The target is a bacterial lysozyme.

Target sequence: MNHKKIADQLIKHEGLRLKPYHCPAGKFTIGVGRNLEDKGITEKEALMLLKNDIQECIQDLKTIFQAFDLLPEPVRRVLVDMRFNLGPNRFRHFKKMITAVKNQNFIQAAAEMKDSRWYTQVGQRARTLVKMMSEPDA
Starting binder, the first incumbent: QNSSSMSASERRIARLLRRFRRQMGLTAKEVARLLRKLLRKAQKSGDEAMVRLLLLIFRILAAVAQSDDDEDEHHHQ

Predicted starting complex, target first:
Amino acid sequence: MNHKKIADQLIKHEGLRLKPYHCPAGKFTIGVGRNLEDKGITEKEALMLLKNDIQECIQDLKTIFQAFDLLPEPVRRVLVDMRFNLGPNRFRHFKKMITAVKNQNFIQAAAEMKDSRWYTQVGQRARTLVKMMSEPDA
Amino acid sequence: QNSSSMSASERRIARLLRRFRRQMGLTAKEVARLLRKLLRKAQKSGDEAMVRLLLLIFRILAAVAQSDDDEDEHHHQ
């Protein structure tokens, strides 16, 4: 089987759609004819998407934090989690938290996270992230 | 000097950091960990001058670590 030729043929026949749509049968569909309602995605596919989304978050965070890779590992996980949750625009509204992290002041960063509407709206996830930020050597 | 380059004093610190890392066999992450321990102690004692100095050294370390990674020929291929 020539996988490139059959892939090109299927893309021609089914189309390639990067946003969800309804196929002629009314099924929620994406990509090259992938029926999300009946077939969905596999665990392997979900983890591949997560890996890509994490990498996108890390690349964005490196544009904000010059020394991102030098931050403590728990702090890096907090930042990725928040960026993933909030998206690029709302994450950048945490200006005082971002400044505190740039100054290696993680206790202050945790305090700034608590002083937010996000903290009251997100619940246990936010409490966990604040604890991690305040304990960078754990 | 300006926002995109280091002053003469900062370049001198960068050279000392590179020499120290090579002589001690320490990664940038290991040096960063040591600097954070010193920074926490300075913060607890209220030594603001030391805090400012340690943060400057942190910024220089980050710049040196990025420059060293960019110079790796294996990453250019």
């Amino acid at each position: 089987m020539n996988h490139k030729k059959i892939a090109d043929q299927l893309i021609k026949h089914e189309g390639l759609r990067l946003k969800p749509y309804h196929c002629p049968a009314g099924k929620f569909t994406i990509g090259v004819g992938r029926n999300l309602e009946d077939k969905g995605i596999t665990e392997k596919e979900a983890l591949m998407l997560l890996k890509n989304d994490i990498q996108e978050c890390i690349q964005d965070l490196k544009t904000i934090f010059q020394a991102f890779d030098l931050l403590p590992e728990p702090v890096r996980r907090v930042l990725v989690d928040m960026r993933f949750n909030l998206g690029p625009n709302r994450f950048r509204h945490f200006k005082k938290m971002i400044t505190a992290v740039k100054n290696q002041n993680f206790i202050q960063a945790a305090a700034e996270m608590k002083d937010s509407r996000w903290y009251t709206q997100v619940g246990q996830r936010a409490r966990t992230l604040v604890k991690m930020m305040s304990e960078p050597d754990a | 000097q300006n926002s995109s380059s280091m002053s003469a004093s900062e370049r001198r610190i960068a050279r000392l950091l590179r020499r120290f890392r090579r002589q001690m066999g320490l990664t940038a992450k290991e040096v960063a960990r040591l600097l954070r321990k010193l920074l926490r102690k300075a913060q607890k004692s209220g030594d603001e001058a030391m805090v400012r100095l340690l943060l400057l050294i942190f910024r220089i370390l980050a710049a040196v670590a990025q420059s060293d990674d960019d110079e790796d020929e294996h990453h250019h291929q």

Every structure and every binding outcome below is a computer's estimate, drawn from predicted complexes; none has been measured.

### Trial 1: positions 28, 32, 36 and 62

On the binder's second helix, Ala28 to Phe, Ala32 to Ser and Arg36 to Asp are combined with Ala62 to Tyr on the third helix. How does this set compare with the incumbent?

It ranks worse, and the incumbent stays. In the incumbent, Arg36's side chain hydrogen-bonds to the backbone of the target's Leu70 and lies against the target's Pro72 and Phe106, while Ala62 rests on the target's Ala67. With all four replacements, the model finds no reliable placement for the binder. Reversing the charge at 36 and putting a bulky ring at 62 may both hurt, but the trial can't separate them.

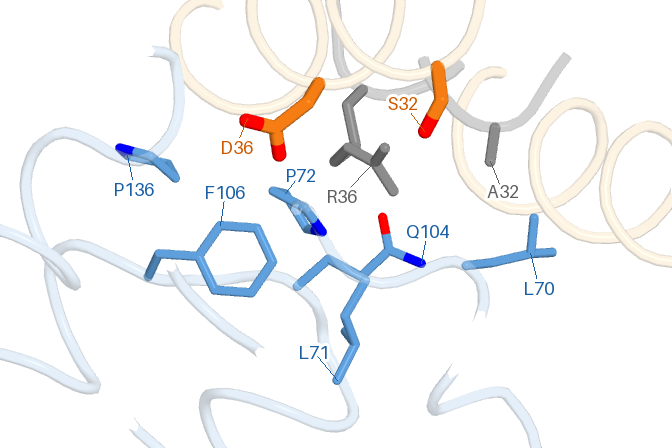
Arg36 to Asp and Ala32 to Ser, with the old side chains in gray, the new ones in orange and target residues including Leu70, Pro72 and Phe106 in blue. Each close-up shows one of several predicted models, with close polar atoms joined by dashes; the description keeps to bonds found in a majority of the models.

### Trial 2: position 55

Leu55 sits on the third helix. What does the single replacement Leu55 to Asp do?

Predicted affinity decreases, so the incumbent is kept. Leu55 makes nonpolar contact with the target's Asn103 and Gln104; with Asp, the predicted pose is no longer trustworthy. A likely reason is that a small charged group can't replace leucine's greasy surface. Since nothing else changes, the loss belongs to this replacement.

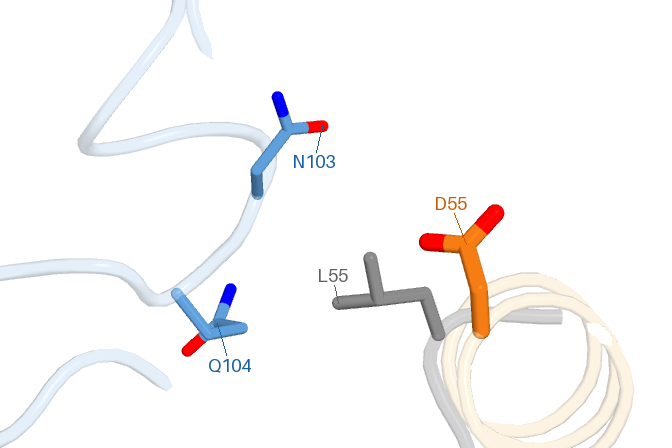
Leu55 to Asp, beside the target's Asn103 and Gln104.

### Trial 3: position 43

Does Gln43 to Arg, a single replacement on the second helix, help or hurt?

The variant outperforms the incumbent in silico and takes its place. Gln43 only grazes the target's Asn105. Arg43's side chain hydrogen-bonds to the backbone of the target's Asn103 and Gln104 and also lies against Asn105. Leu55 loses its contact with Gln104, apparently a small price. Arginine's length and its several hydrogen-bonding groups probably explain the gain.

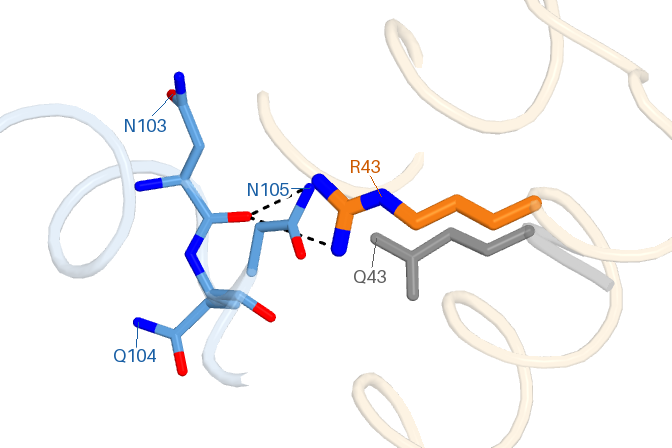
Gln43 to Arg, with the target's Asn103, Gln104 and Asn105.

### Trial 4: positions 29, 40, 43 and 58

Lys29 to Tyr, Arg40 to Gln and Arg43 to Lys fall on the second helix, and Phe58 to Tyr on the third. Where does the combination land?

Computed binding is essentially unchanged, so the incumbent stays. Lys29 sits near the like-charged Arg76 of the target, whereas Tyr29 lies against the target's Leu70 and Pro72. Tyr58 gains a hydrogen bond to the target's Gln104. On the other side of the ledger, Gln40 loses Arg40's salt bridge with the target's Asp137, and Lys43 keeps only faint contact where Arg43 had hydrogen bonds. Gains and losses may roughly cancel.

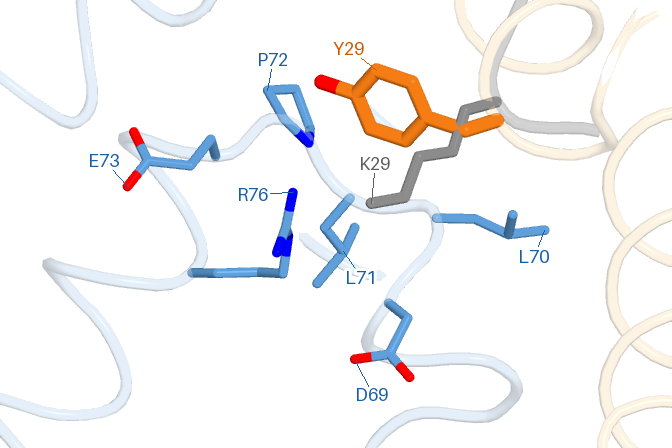
Lys29 to Tyr, near target residues including Leu70, Pro72 and Arg76.

### Trial 5: positions 32, 58, 62 and 63

Suppose Ala32 to Leu, on the second helix, joins Phe58 to Leu, Ala62 to Ile and Ala63 to Ser on the third. Is the result a better or a poorer predicted binder?

It is a far poorer one, and the incumbent is retained. Phe58 had covered the target's Ala67 and Gln104, and Ala62 had touched Ala67; the model can't place the new version with confidence. The larger side chains at 32 and 62 may crowd a close-fitting surface, though no single replacement can be blamed.

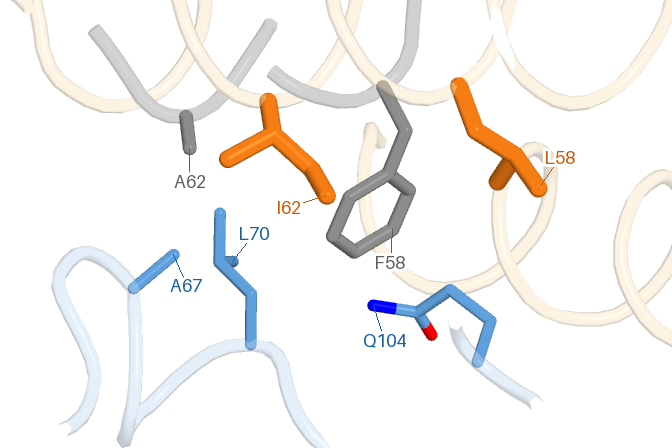
Ala62 to Ile and Phe58 to Leu, with the target's Ala67, Leu70 and Gln104.

### Trial 6: positions 36, 43, 55 and 58

Here Arg36 to Asn and Arg43 to Gln shorten two side chains on the second helix, while Leu55 to Phe and Phe58 to Leu alter the third. What follows?

The variant ranks far worse, leaving the incumbent in place. Both arginines had hydrogen-bonded to target backbone, Arg36 at Leu70 and Arg43 at Asn103 and Gln104, and no dependable pose survives their joint replacement. Losing two long, positively charged side chains is a plausible cause, but the changes at 55 and 58 could contribute.

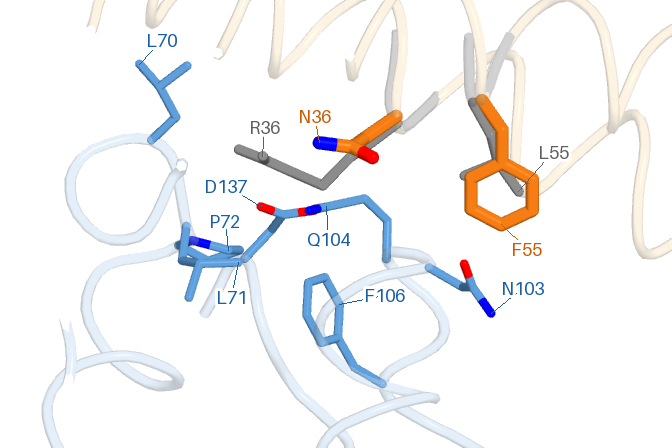
Arg36 to Asn and Leu55 to Phe, laid onto the earlier design's pose, near target residues including Leu70, Asn103 and Phe106.

### Trial 7: positions 51, 55, 58 and 59

Four replacements share the third helix: Val51 to Ala, Leu55 to Ile, Phe58 to Ile and Arg59 to Asp. Do they improve on the incumbent?

They do: computed binding goes up, and this version becomes the incumbent. Ile55 still meets the target's Asn103, and Ile58 keeps Gln104 while giving up Ala67. At 59, the binder's backbone, not the new Asp side chain, now hydrogen-bonds to the target's Gln66. Ala32 and Ala62 both gain contact with the target's Leu70. Position 51 touches nothing steadily before or after. The binder may simply sit closer along this helix, but the credit can't be divided.

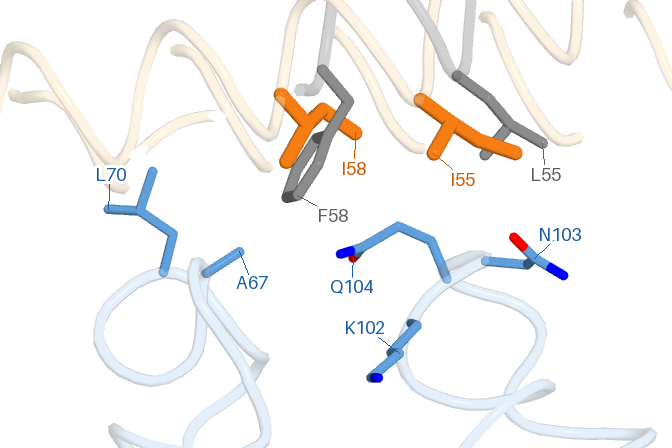
Phe58 to Ile and Leu55 to Ile, with target residues including Ala67, Asn103 and Gln104.

### Trial 8: position 61

Leu61 lies on the third helix. Can Leu61 to Phe, made alone, do its job?

By prediction, no: it ranks far worse, and the incumbent holds. Leu61 rests against the target's Leu70, and with Phe the model loses its confident pose. Both residues are nonpolar, so greasiness alone isn't enough; the ring's larger size and different shape probably don't fit here.

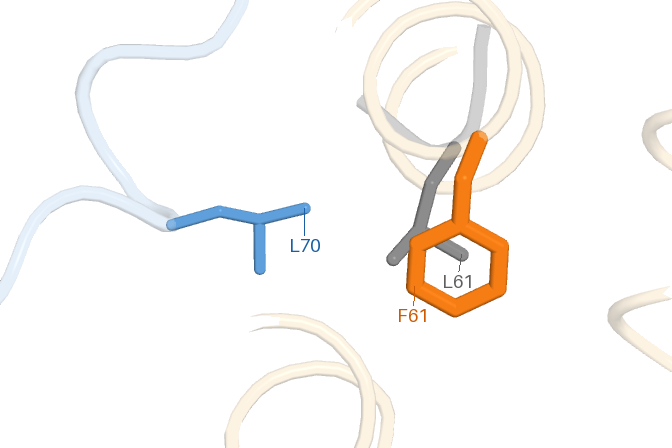
Leu61 to Phe, facing the target's Leu70.

### Trial 9: position 6

Met6 belongs to the loop before the binder's helices. What does Met6 to Leu change?

Almost nothing: the two designs rank about level, and the incumbent stays. Neither side chain has steady contact with the target, which fits the flat result.

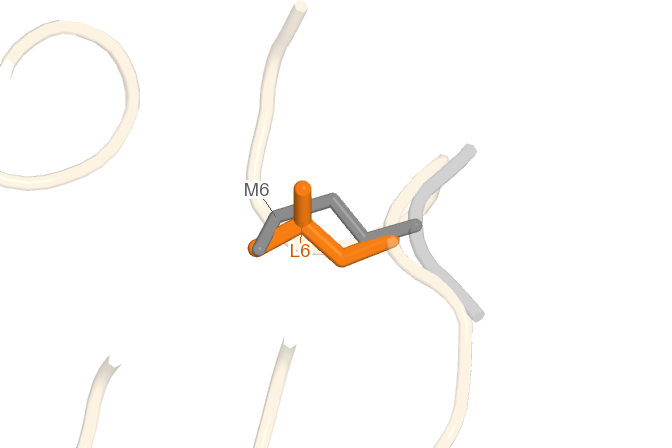
Met6 to Leu, with no target residue close enough to be drawn.

### Trial 10: positions 32, 36 and 63

Ala32 to Val and Arg36 to Gln, on the second helix, are tried with Ala63 to Leu on the third. How do they fare?

Predicted affinity decreases sharply, so the incumbent remains. Ala32 had rested on the target's Leu70, and Arg36 had bonded to that residue's backbone while covering Pro72 and Phe106. No credible placement remains. Gln36 is polar but shorter and uncharged, which may be insufficient; the added bulk at 32 and 63 is an equally open explanation.

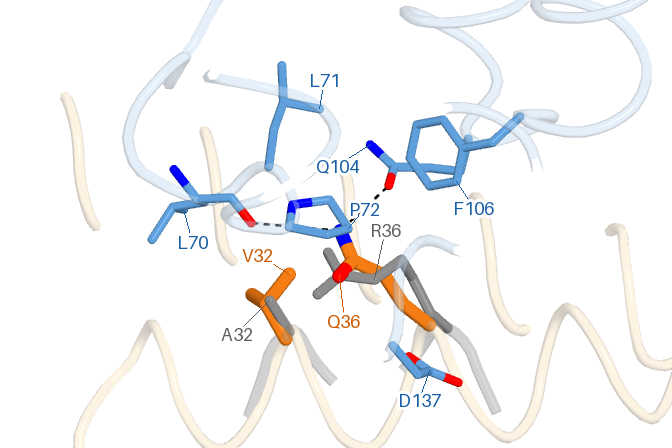
Arg36 to Gln and Ala32 to Val, near target residues including Leu70, Pro72 and Phe106.

### Trial 11: positions 36, 43 and 62

What if Arg36 to Val and Arg43 to Tyr, on the second helix, accompany Ala62 to Leu on the third?

The set underperforms the incumbent by a wide margin in silico and is not carried forward. It removes two arginines that had hydrogen-bonded to target backbone, and enlarges an alanine that had touched the target's Ala67 and Leu70. The pose becomes unreliable. Valine can't supply Arg36's charge or side-chain hydrogen bond, a likely part of the problem.

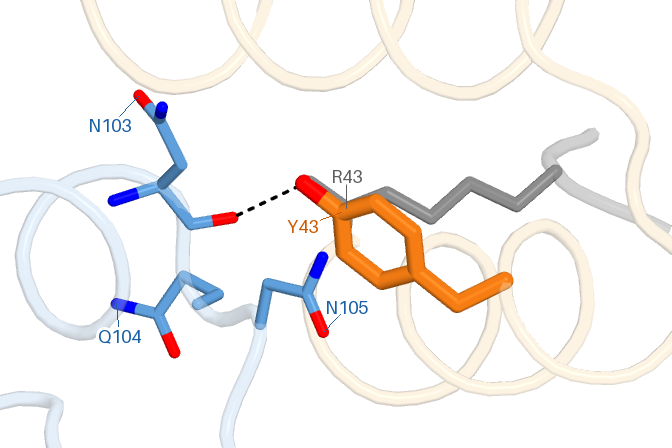
Arg43 to Tyr, with the target's Asn103, Gln104 and Asn105.

### Trial 12: positions 3, 43 and 62

Ser3 to Met changes the leading loop, Arg43 to Lys the second helix and Ala62 to Val the third. Better or worse?

Far worse, by computed ranking; the incumbent stands. Ser3 had only brushed the target's Gln66, but Arg43 and Ala62 were both in firm contact, and confidence in the pose disappears. Lys43 also appeared in trial 4, where the overall result was level, so the lysine alone is an unlikely culprit. Valine's extra bulk at 62 may matter more.

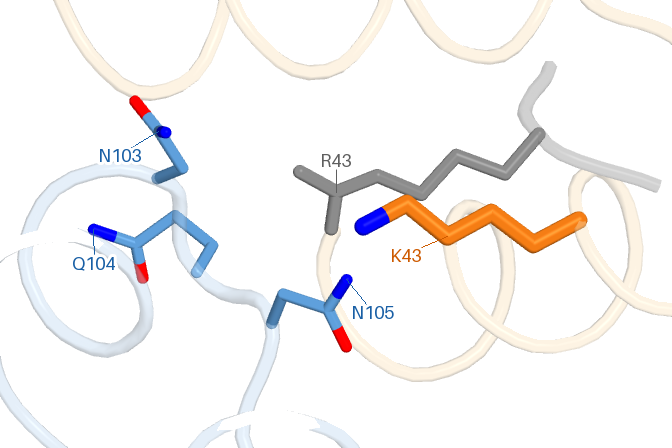
Arg43 to Lys, with the target's Asn103, Gln104 and Asn105.

### Trial 13: position 43

Arg43 to Asn is made on its own. Is a smaller polar side chain enough?

It is a poorer predicted binder, and the incumbent keeps its place. Asn43 has no steady contact with the target, so the bonds to the backbone of Asn103 and Gln104 vanish. Arg40's salt bridge with the target's Asp137 goes too, although Arg36 gains contact with Gln104. Asparagine is probably too short to reach what arginine reaches.

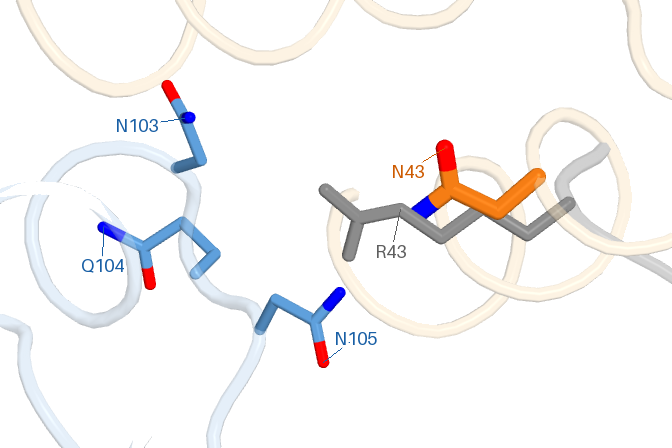
Arg43 to Asn, with the target's Asn103, Gln104 and Asn105.

### Trial 14: positions 36, 39 and 61

Arg36 to Met and Leu39 to Tyr, on the second helix, come with Leu61 to Tyr on the third. What does the model make of them?

The trio ranks far worse, and the incumbent is unchanged. Arg36's polar and nonpolar contacts, Leu39's contact with the target's Gln104 and Leu61's with Leu70 all lose a confident pose. Methionine is long but uncharged, and the tyrosine at 61 brings back an aromatic ring where Phe already failed alone, so that replacement is a reasonable suspect.

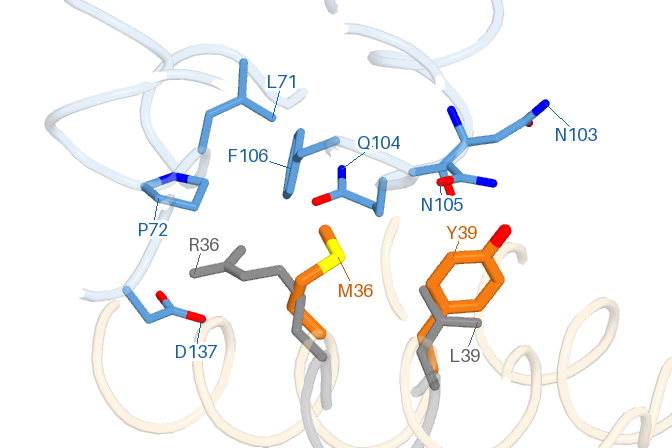
Arg36 to Met and Leu39 to Tyr, laid onto the earlier design's pose, near target residues including Pro72, Gln104 and Phe106.

### Trial 15: positions 39, 44 and 60

Leu39 to Ile and Lys44 to Ala, on the second helix, are paired with Ile60 to Val on the third. Does anything shift?

Yes: the variant ranks better and becomes the incumbent. Yet Ile39 keeps the same contact with the target's Gln104 that Leu39 had, and positions 44 and 60 have no steady contact before or after. The contacts don't explain the gain.

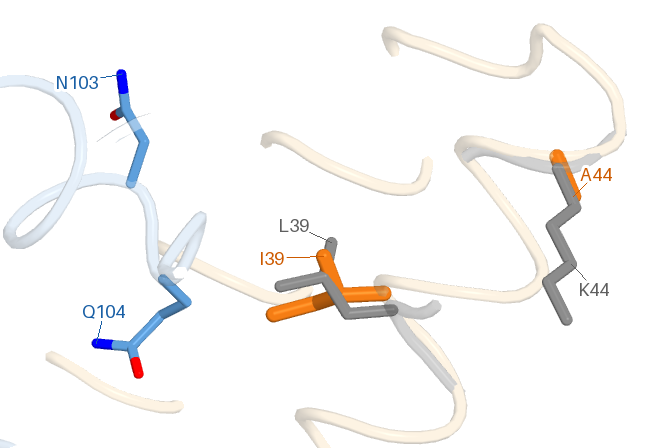
Leu39 to Ile and Lys44 to Ala, with the target's Asn103 and Gln104.

### Trial 16: positions 32, 43 and 66

Ala32 to Ile and Arg43 to Glu, on the second helix, join Gln66 to Ala near the end of the third. How does reversing the charge at 43 play out in this company?

Computed binding goes down steeply, and the incumbent stays. Arg43 had hydrogen-bonded to the backbone of the target's Asn103 and lain against Asn105; Ala32 had touched Leu70. The model no longer offers a convincing pose. Glutamate is shorter and carries the opposite charge, a plausible fault, though Ile32's bulk may share it.

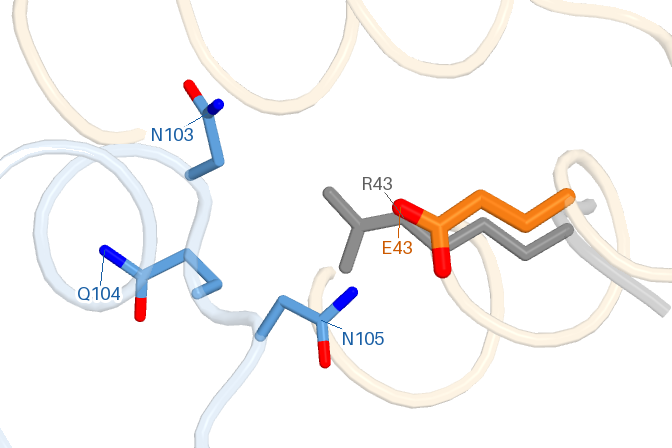
Arg43 to Glu, with the target's Asn103, Gln104 and Asn105.

### Trial 17: positions 3, 57 and 66

Ser3 to Glu, in the leading loop, is combined with Ile57 to Ser and Gln66 to Lys on the third helix. What is the effect?

The combination outperforms the incumbent in silico and replaces it. None of the three positions holds steady contact with the target, before or after, so the interface offers no explanation.

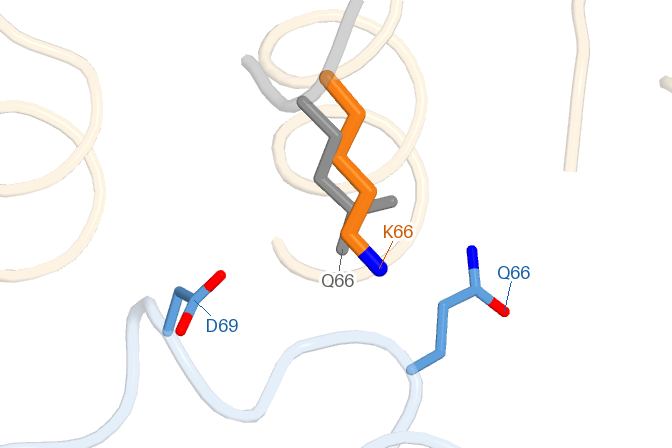
Gln66 to Lys, with the target's Gln66 and Asp69.

### The design that remains

The last incumbent is the overall best, ranking far better than the start by prediction, with a confidently modelled interface.

Final binder: QNESSMSASERRIARLLRRFRRQMGLTAKEVARLLRKLIRKARASGDEAMARLLILSIDVLAAVAKSDDDEDEHHHQ

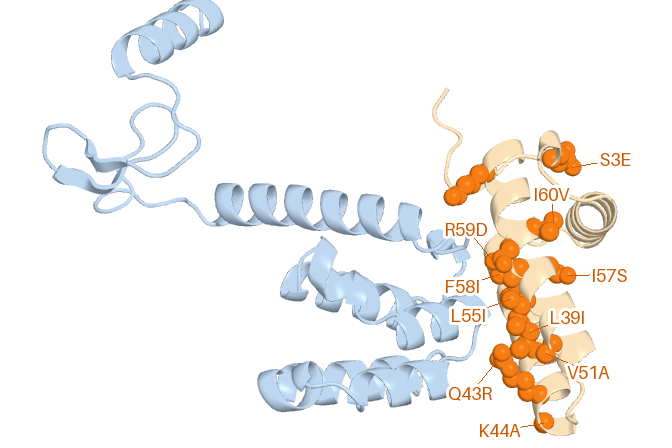
The whole final complex, with the target in pale blue, the binder in pale orange and the side chains that differ from the start as orange spheres.

### What this lysozyme wants from a binder

The predictions favor two arginines on the second helix. Arg43 has the clearest support: gaining it alone helps, and changing it alone to Asn hurts. Lysine there gives mixed results in company. Arg36 is never tested alone, but every set that replaces it, whether with an acidic, a shorter polar or a nonpolar residue, ranks worse. Arg40's salt bridge with the target's Asp137 looks useful rather than proven essential.

Around them, the target's Leu70, Asn103 and Gln104 favor modest nonpolar side chains. Leucine suits 61, where Phe alone fails badly. Isoleucine is acceptable at 39, 55 and 58, each time within a winning set, while Asp at 55 fails alone. Small alanines look best at 32 and 62, since every set that changes either one loses, though always with other replacements present.

What to avoid, then, is acid at 55, an aromatic ring at 61 and, more tentatively, extra bulk at 32 or 62. Positions away from the contacts can still shift the predicted ranking, for reasons the interface doesn't show.